The binder covers a helical surface of a bacterial four helix bundle protein, where exposed aromatic and aliphatic side chains lie among lysines, arginines and aspartates.

The target's sequence is: MKSNIVKDKSFDFAIRIVKLYQYLCVEKKEFTLSKQLLRSGTSIGAMVREAEHAESKNDFIHKFAIAQKEANESVYWLELLKATDYLNEKQFETIYNDAISILKLITSILKTTKQQLTIN

The starting design, a 63-residue minibinder with two helices joined by a long loop, is: SEADRRRARLLERAARLFRANGSIDSFFDDIDNSRPDAGLSEAQKERALRELFAIVRELLATD

Co-folded model of the target and the binder:
Amino acid sequence: MKSNIVKDKSFDFAIRIVKLYQYLCVEKKEFTLSKQLLRSGTSIGAMVREAEHAESKNDFIHKFAIAQKEANESVYWLELLKATDYLNEKQFETIYNDAISILKLITSILKTTKQQLTIN
Amino acid sequence: SEADRRRARLLERAARLFRANGSIDSFFDDIDNSRPDAGLSEAQKERALRELFAIVRELLATD
């Protein structure tokens, strides 16, 4: 059940990141930070989906660790876009909260999966 | 510019992807309230995500 939740959340997030990318490009003429966010923000869902076809539990952990890294990087780009005034408070808070929620969920899945591996 | 036009076409492709796969939210709706994947099967979500990533890959190469 947690894996279905993270797939859904990361898919929703990827769509919102593409929408945010267009906003930053068109309305703010910001192409550098927004491109970094586009890559990292959409990579989370890509890695979550690849992990569904993992060869082993270690491969699953590896793929989710990559997704975790991409979620952390996305948080950084969002914070930087806010700090440089490309996002207002309302725009930042909603997408930031989504990114943090995904990061917490991925971290929990990694912790649980690693615990299962060490018990066996 | 040519990069700007290419970007616009790629983003329009992304919008059509979500409409074609049963998303009820517009691609360019308010970012606060987007719920873009209501009613999609797991297979449809997987295909939509792969196609979206292909578009994103093109966007990253364009800029």
């Amino acid at each position: 059940m947690k894996s279905n939740i993270v797939k859904d959340k990361s898919f929703d997030f990827a769509i919102r990141i593409v929408k945010l990318y267009q906003y930053l490009c068109v309305e703010k003429k910001e192409f550098t930070l927004s491109k970094q966010l586009l890559r990292s923000g959409t990579s989370i869902g890509a890695m979550v989906r690849e992990a569904e076809h993992a060869e082993s539990k270690n491969d699953f952990i590896h793929k989710f660790a990559i997704a975790q890294k991409e979620a952390n990087e996305s948080v950084y780009w969002l914070e930087l876009l806010k700090a440089t005034d490309y996002l207002n408070e309302k725009q930042f808070e909603t997408i930031y909260n989504d990114a943090i929620s995904i990061l917490k969920l991925i971290t929990s899945i990694l912790k649980t999966t690693k615990q299962q591996l060490t018990i066996n | 510019s040519e990069a700007d036009r290419r970007r616009a076409r790629l983003l329009e492709r992304a919008a059509r992807l979500f409409r074609a796969n049963g998303s009820i939210d517009s691609f360019f709706d308010d970012i606060d309230n987007s719920r873009p994947d209501a009613g999609l099967s797991e297979a449809q979500k997987e295909r939509a995500l792969r196609e979206l990533f292909a578009i994103v890959r093109e966007l990253l190469a364009t800029d």

All structures here are predictions, and each verdict on binding is computed from the modelled interface rather than measured. Every variant is made from the best design so far, the incumbent, and compared with it. Mutations always refer to the binder.

In what direction, if any, would F28E move binding to the target? Sharply upward, by prediction. In the binder's loop, Phe28 has no steady partner, whereas Glu28 rests against the target's Tyr23. Elsewhere, binder Phe18 trades the target's Phe11 for Val18 and Lys19, and binder Ser23 gains a hydrogen bond to that lysine. Replacing an unused hydrophobic ring with a charged group may help the loop settle differently. This variant becomes the incumbent.

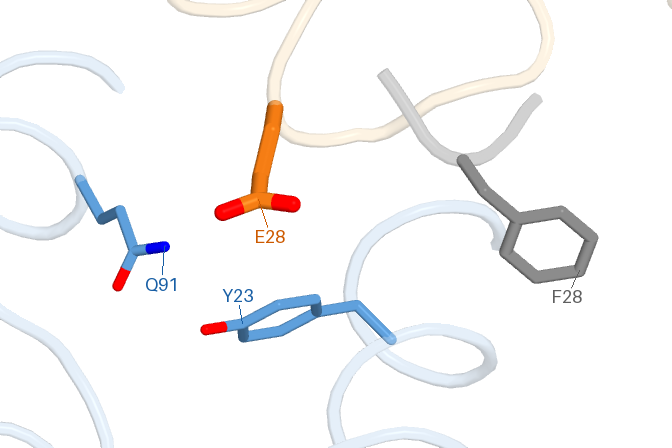
F28E is shown near target Tyr23 and Gln91, with the old binder laid onto the new pose, the old side chain gray, the new one orange and target residues blue. Each close-up shows one of several predicted models, with close polar atoms joined by dashes; the discussion ignores those that don't recur across predictions.

Does T62Y strengthen how the binder holds onto the target? No, predicted binding gets weaker. Thr62, near the binder's C-terminus, makes a backbone hydrogen bond to the target's Lys35, while Tyr62 finds no lasting contact. The bulky ring may pull the tail out of position. Thr62 stays.

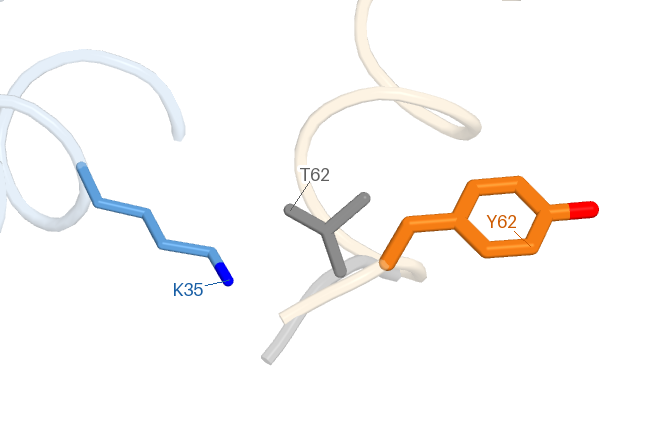
T62Y is shown with target Lys35.

Would D25Q with E46D be considered an affinity-maturing change? No, the pair erodes predicted affinity. Binder Asp25 only brushes the target's Lys19 and Gln22, and Gln25 gains a backbone hydrogen bond to that lysine. On the binder's second helix, Asp46 keeps the salt bridge that Glu46 makes with target Arg49. These contacts do not explain the decline, and neither mutation is kept.

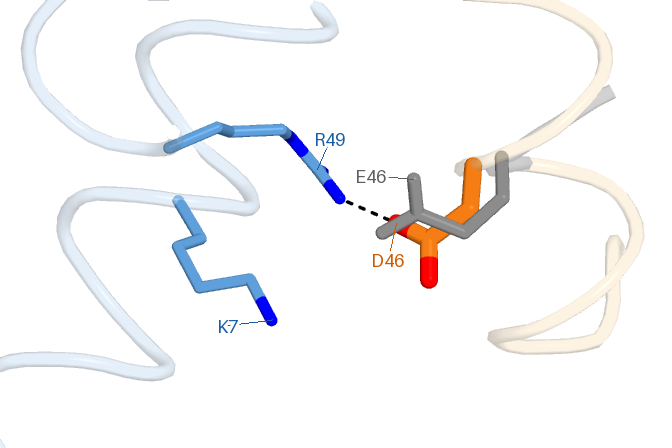
E46D is shown with target Lys7 and Arg49.

Would you expect L49F to help this binder engage the target? Yes, it is predicted to help. Leu49, on the binder's second helix, touches the target's Phe11 and Arg49. Phenylalanine keeps both partners and also reaches Gly45 and Ala46, small target residues that plausibly leave room for a ring. Although binder Leu52 loses touch with target Val18, and binder Leu60 with target Lys35, this variant is the new incumbent.

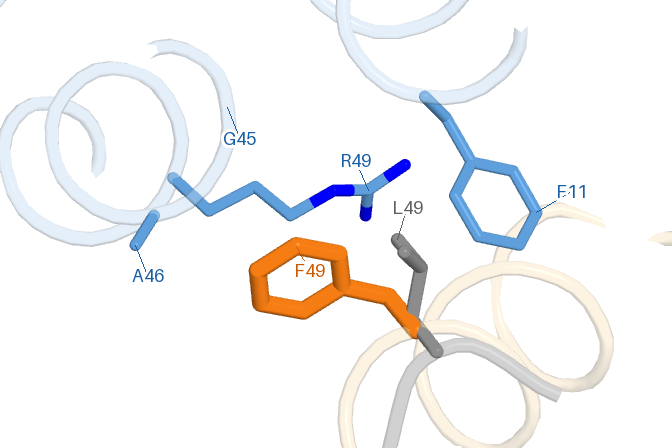
L49F is shown with target Phe11, Gly45, Ala46 and Arg49.

Say whether F27Y raises binding. It doesn't; computed binding is about flat. The binder's loop residue Phe27 nestles against the target's Lys19, Leu20, Tyr23 and Gln91. Tyrosine gives up Tyr23, adds target Arg16 and Ile95, and hydrogen-bonds to the backbone of Gln91. The site seems to accept either ring, and the added contacts bring no clear benefit. The incumbent keeps Phe27.

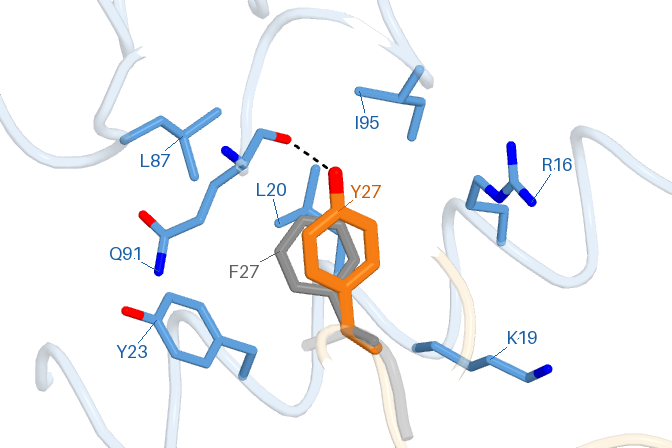
F27Y is shown with target Arg16, Lys19, Leu20, Tyr23, Leu87, Gln91 and Ile95.

Does D37T with F49Y favor binding or disfavor it? The prediction favors it strongly. In the binder's loop, Asp37 has no stable contact, but Thr37 lies against the target's Phe11 and hydrogen-bonds to Asp12 through both backbone and side chain. A neutral hydroxyl probably suits that acidic neighbor better than a carboxylate does. Binder Tyr49 keeps target Phe11 and Arg49 while releasing Gly45 and Ala46, and binder Ile31 and Asn33 gain backbone hydrogen bonds to target Arg16. The credit cannot be divided between the mutations, and both pass into the new incumbent.

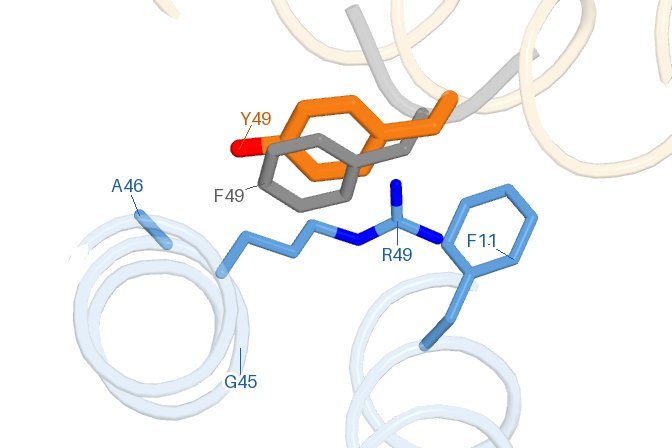
F49Y is shown with target Phe11, Gly45, Ala46 and Arg49.

In what direction, if any, would D25L with E46F move binding? Downward, in the model. Binder Glu46 forms salt bridges with the target's Lys7 and Arg49, whereas Phe46 merely grazes the arginine. In the binder's loop, Leu25 gains a backbone hydrogen bond to target Lys19 as Ile24 loses one. The lost charge pairs are a likely cost, though the two mutations are not separated. The incumbent stands.

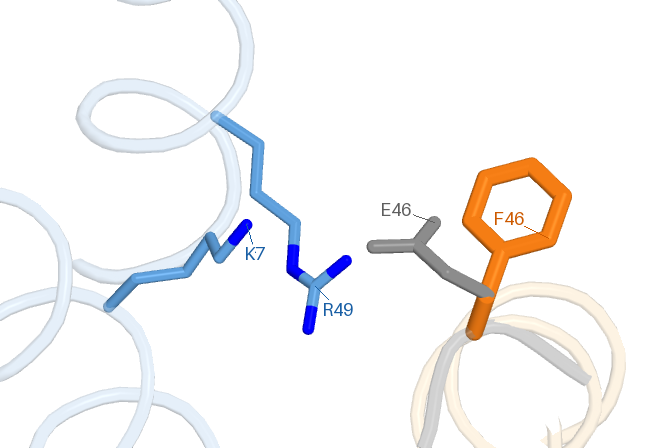
E46F is shown with target Lys7 and Arg49.

Does R7L with L11Q strengthen the binder's hold? No, predicted binding gets much weaker. On the binder's first helix, Arg7 lies across the target's Tyr21, Cys25 and Phe31, and the shorter Leu7 holds none of them steadily. Binder Leu11 sits against target Tyr21 and Gln22, while Gln11 offers only a backbone hydrogen bond to the latter. Together the mutations appear to uncover a largely nonpolar patch, and both are dropped.

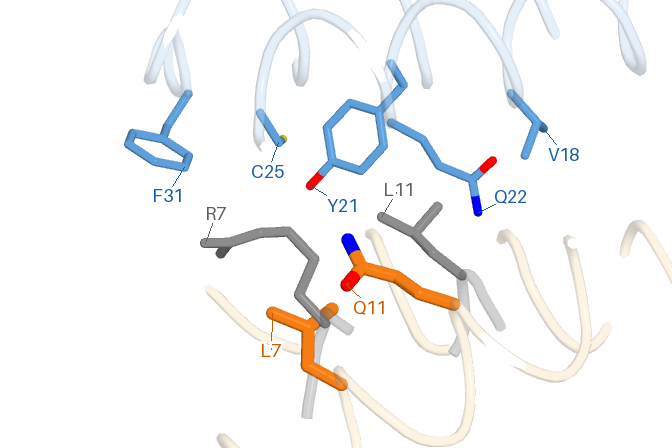
R7L and L11Q are shown with target Val18, Tyr21, Gln22, Cys25 and Phe31.

Would F53W count as an affinity-maturing change? No, predicted affinity stays roughly flat. Phe53, on the binder's second helix, only skims the target's Ala46, and the larger tryptophan settles onto both Thr42 and Ala46. Covering these small residues more fully seems to add little, so Phe53 remains.

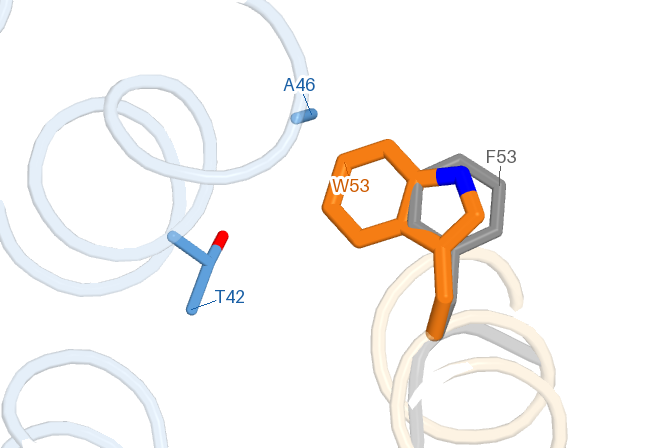
F53W is shown with target Thr42 and Ala46.

Would you expect F18L with I31D to help the binder engage? No, the pair is expected to hinder engagement severely. Phe18, on the binder's first helix, spans the target's Ile15, Val18 and Lys19, but leucine reaches only Ile15. Binder Ile31 leans on target Lys90, Gln91 and Thr94 and makes backbone hydrogen bonds to Arg16 and Thr94, all of which aspartate loses. Either loss of hydrophobic bulk could be responsible. The incumbent is unchanged.

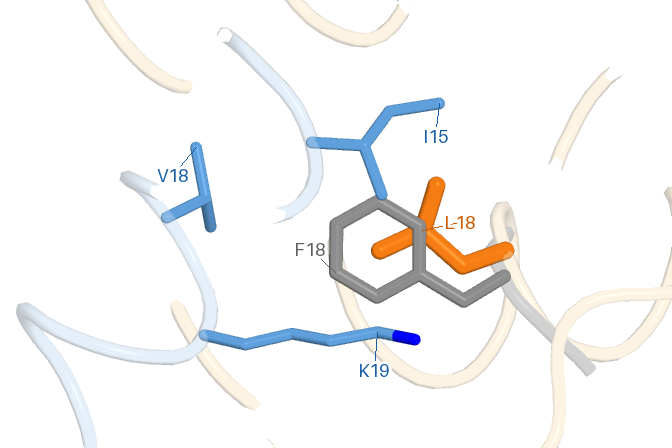
F18L is shown with target Ile15, Val18 and Lys19.

Say whether S23D with D32Y raises binding. It doesn't; it lowers computed binding greatly. In the binder's loop, Asp23 loses the hydrogen bond that serine makes to the target's Lys19. Binder Tyr32 replaces a salt bridge to target Lys90 with packing against Lys90, Gln91 and Thr94. The binder's Phe18 and Ile24 also let go of target Lys19, suggesting a wider disturbance around that lysine. Neither mutation is carried forward.

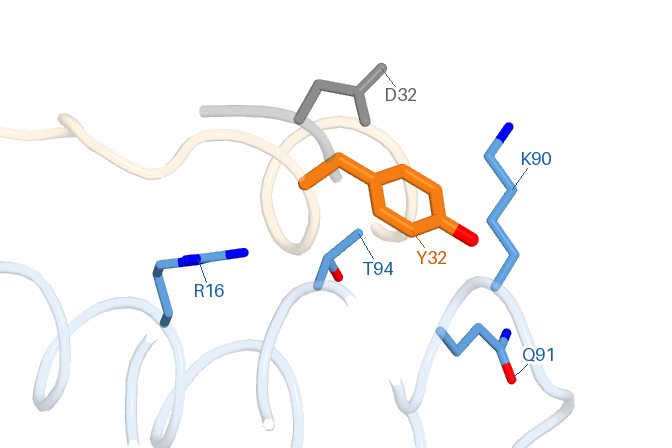
D32Y is shown with target Arg16, Lys90, Gln91 and Thr94.

Does N33Y favor binding or disfavor it? The model disfavors it heavily. Binder Asn33 makes a backbone hydrogen bond to the target's Arg16, while tyrosine simply rests against that arginine. Binder Phe18 also slips from target Val18 and Lys19 toward Phe11, and binder Ile31 leaves target Gln91. Asparagine readily adopts turn conformations, so it may support a loop shape that tyrosine cannot. Asn33 stays.

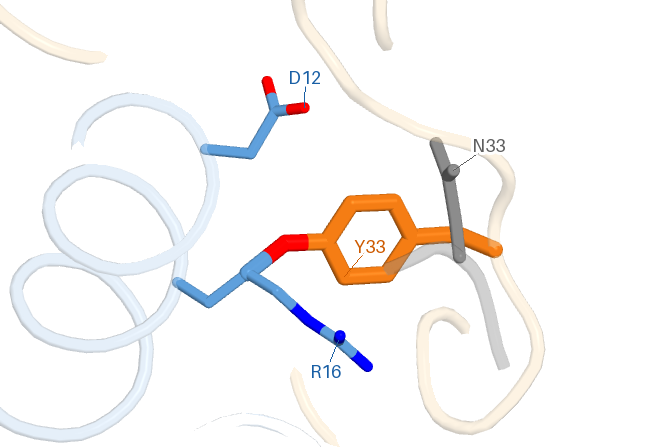
N33Y is shown with target Asp12 and Arg16.

In what direction, if any, would T37I move binding? Steeply downward, by prediction. Isoleucine keeps the backbone hydrogen bond to the target's Asp12 and touches Asp8, Phe11 and Asp12, but it cannot make threonine's side-chain hydrogen bond. Since both residues branch at the beta carbon, the result points to the value of a small hydroxyl-bearing side chain beside these acids. The incumbent retains Thr37.

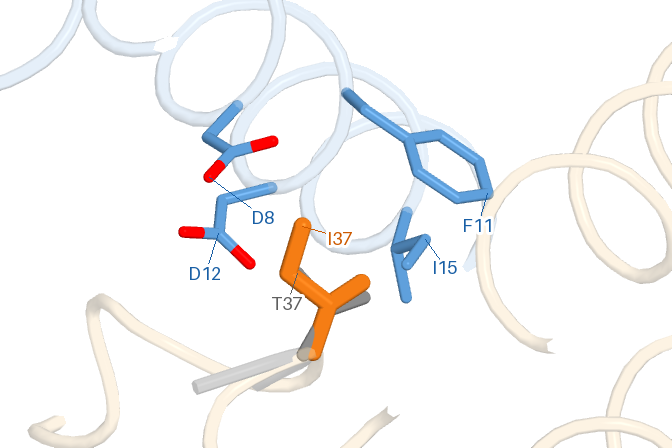
T37I is shown with target Asp8, Phe11, Asp12 and Ile15.

Does R7K with R35M strengthen how the binder holds on? No, predicted binding stays roughly where it was. Binder Lys7 only brushes the target's Tyr21, Cys25 and Phe31, which arginine covers more closely. In the binder's loop, Met35 gives up the salt bridge from Arg35 to target Asp12. Neither arginine seems essential, but the incumbent keeps both.

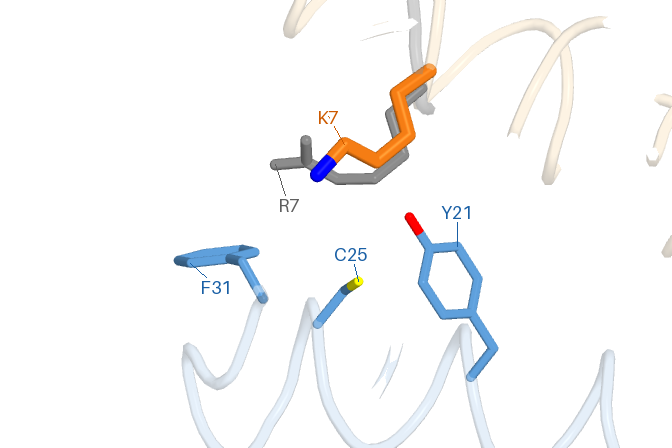
R7K is shown with target Tyr21, Cys25 and Phe31.

Would F27N with K45A be considered affinity-maturing? No, the pair erodes modelled affinity badly. Binder Asn27 holds none of the ring's target partners, Lys19, Leu20, Tyr23 and Gln91, and neighboring Glu28 loses its hold on the last two. On the binder's second helix, Ala45 forfeits a salt bridge to target Asp8. Both losses may contribute, and the variant is set aside.

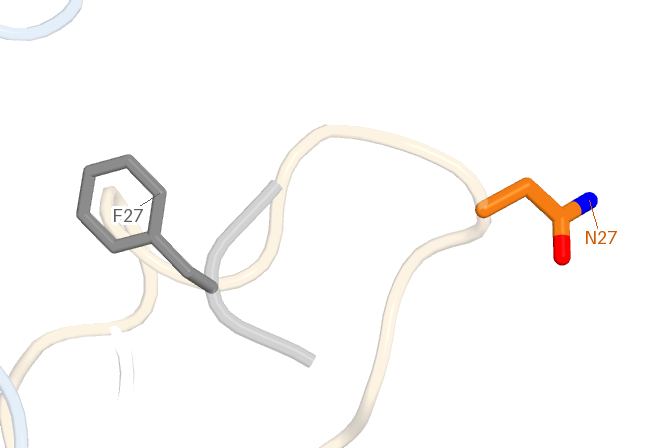
F27N is shown with the old binder laid onto the new pose and no target residue close enough to draw.

Would you expect F27S with T62D to help engagement? No, it is predicted to hinder it greatly. Binder Ser27 has no steady contact where phenylalanine bridges target helices, and the binder's Ile24 and Glu28 lose hydrogen bonds to the target. In the tail, Asp62 only grazes target Lys35, without threonine's backbone hydrogen bond. The missing ring is a plausible cause, though this pair does not isolate it. The incumbent stands.

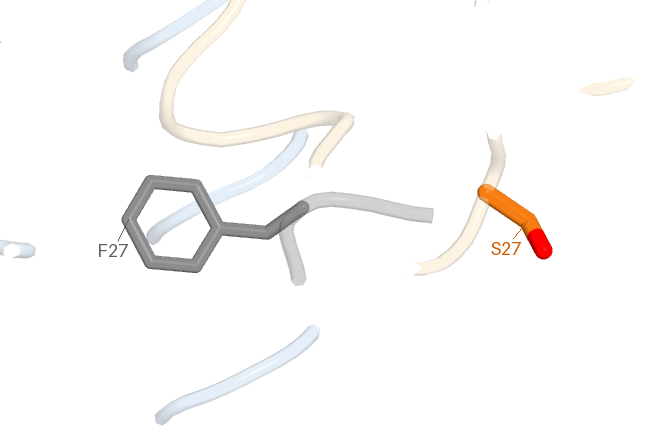
F27S is shown with the old binder laid onto the new pose and no target residue near enough to draw.

Say whether L11F raises binding. It doesn't; predicted binding is about level. The new ring on the binder's first helix keeps leucine's contacts with the target's Tyr21 and Gln22 and extends to Cys25 and Val26. Binder Arg7, however, loses target Tyr21, which may offset the gain. Leu11 remains.

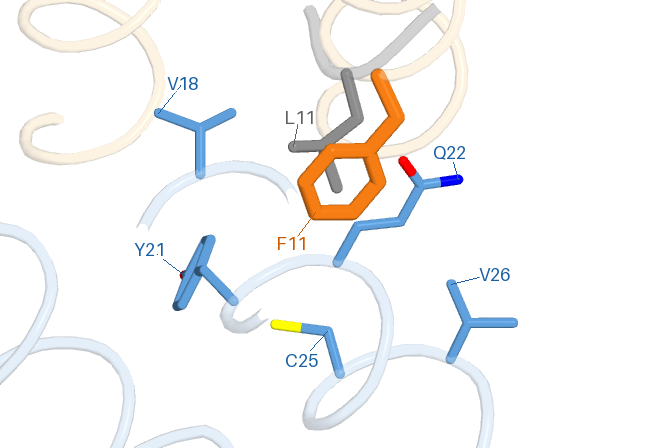
L11F is shown with target Val18, Tyr21, Gln22, Cys25 and Val26.

Does F27Q favor binding or disfavor it? It strongly disfavors computed binding. Glutamine loses all of the ring's contacts, binder Glu28 parts from the target's Tyr23 and Gln91, and binder Asp30 loses its salt bridge to target Lys19. Here position 27 changes alone, and with tyrosine tolerated, the inference is that an aromatic ring anchors this stretch of loop. Phe27 is kept.

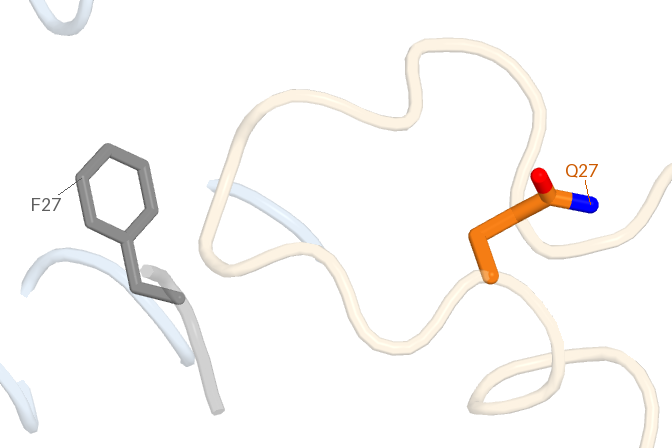
F27Q is shown with the old binder laid onto the new pose and no target residue within drawing range.

The best design overall carries F28E, D37T and L49Y, the last by way of Phe49, and is predicted to bind far better than the start. Its sequence is: SEADRRRARLLERAARLFRANGSIDSFEDDIDNSRPTAGLSEAQKERAYRELFAIVRELLATD

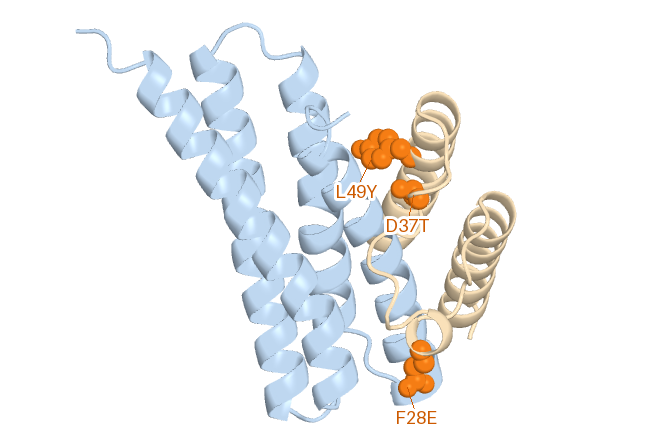
The whole final complex is shown with the target pale blue, the binder pale orange and the side chains that differ from the start as orange spheres.

Against this target, the predictions favor a binder whose loop is closely fitted to the surface. That means an aromatic ring at position 27 against the target's Lys19, Leu20 and Gln91, glutamate over phenylalanine at 28, asparagine at 33 beside target Arg16, and threonine at 37 to hydrogen-bond with target Asp12. Paired mutations suggest, less directly, keeping the binder's Ser23, Ile31 and Asp32.

On the binder's helices, they favor an aromatic residue at 49 over the target's Phe11 and Arg49. They probably also favor a long basic side chain at 7, a hydrophobic one at 11, phenylalanine at 18, and glutamate at 46 facing target Lys7 and Arg49. In the tail, threonine is preferred at 62, beside target Lys35. The changes to avoid are nonaromatic polar residues at 27 and bulky replacements that sacrifice hydrogen bonds at 33, 37 or 62. Larger side chains at 11, 27 and 53 touch more of the target but bring no clear predicted gain.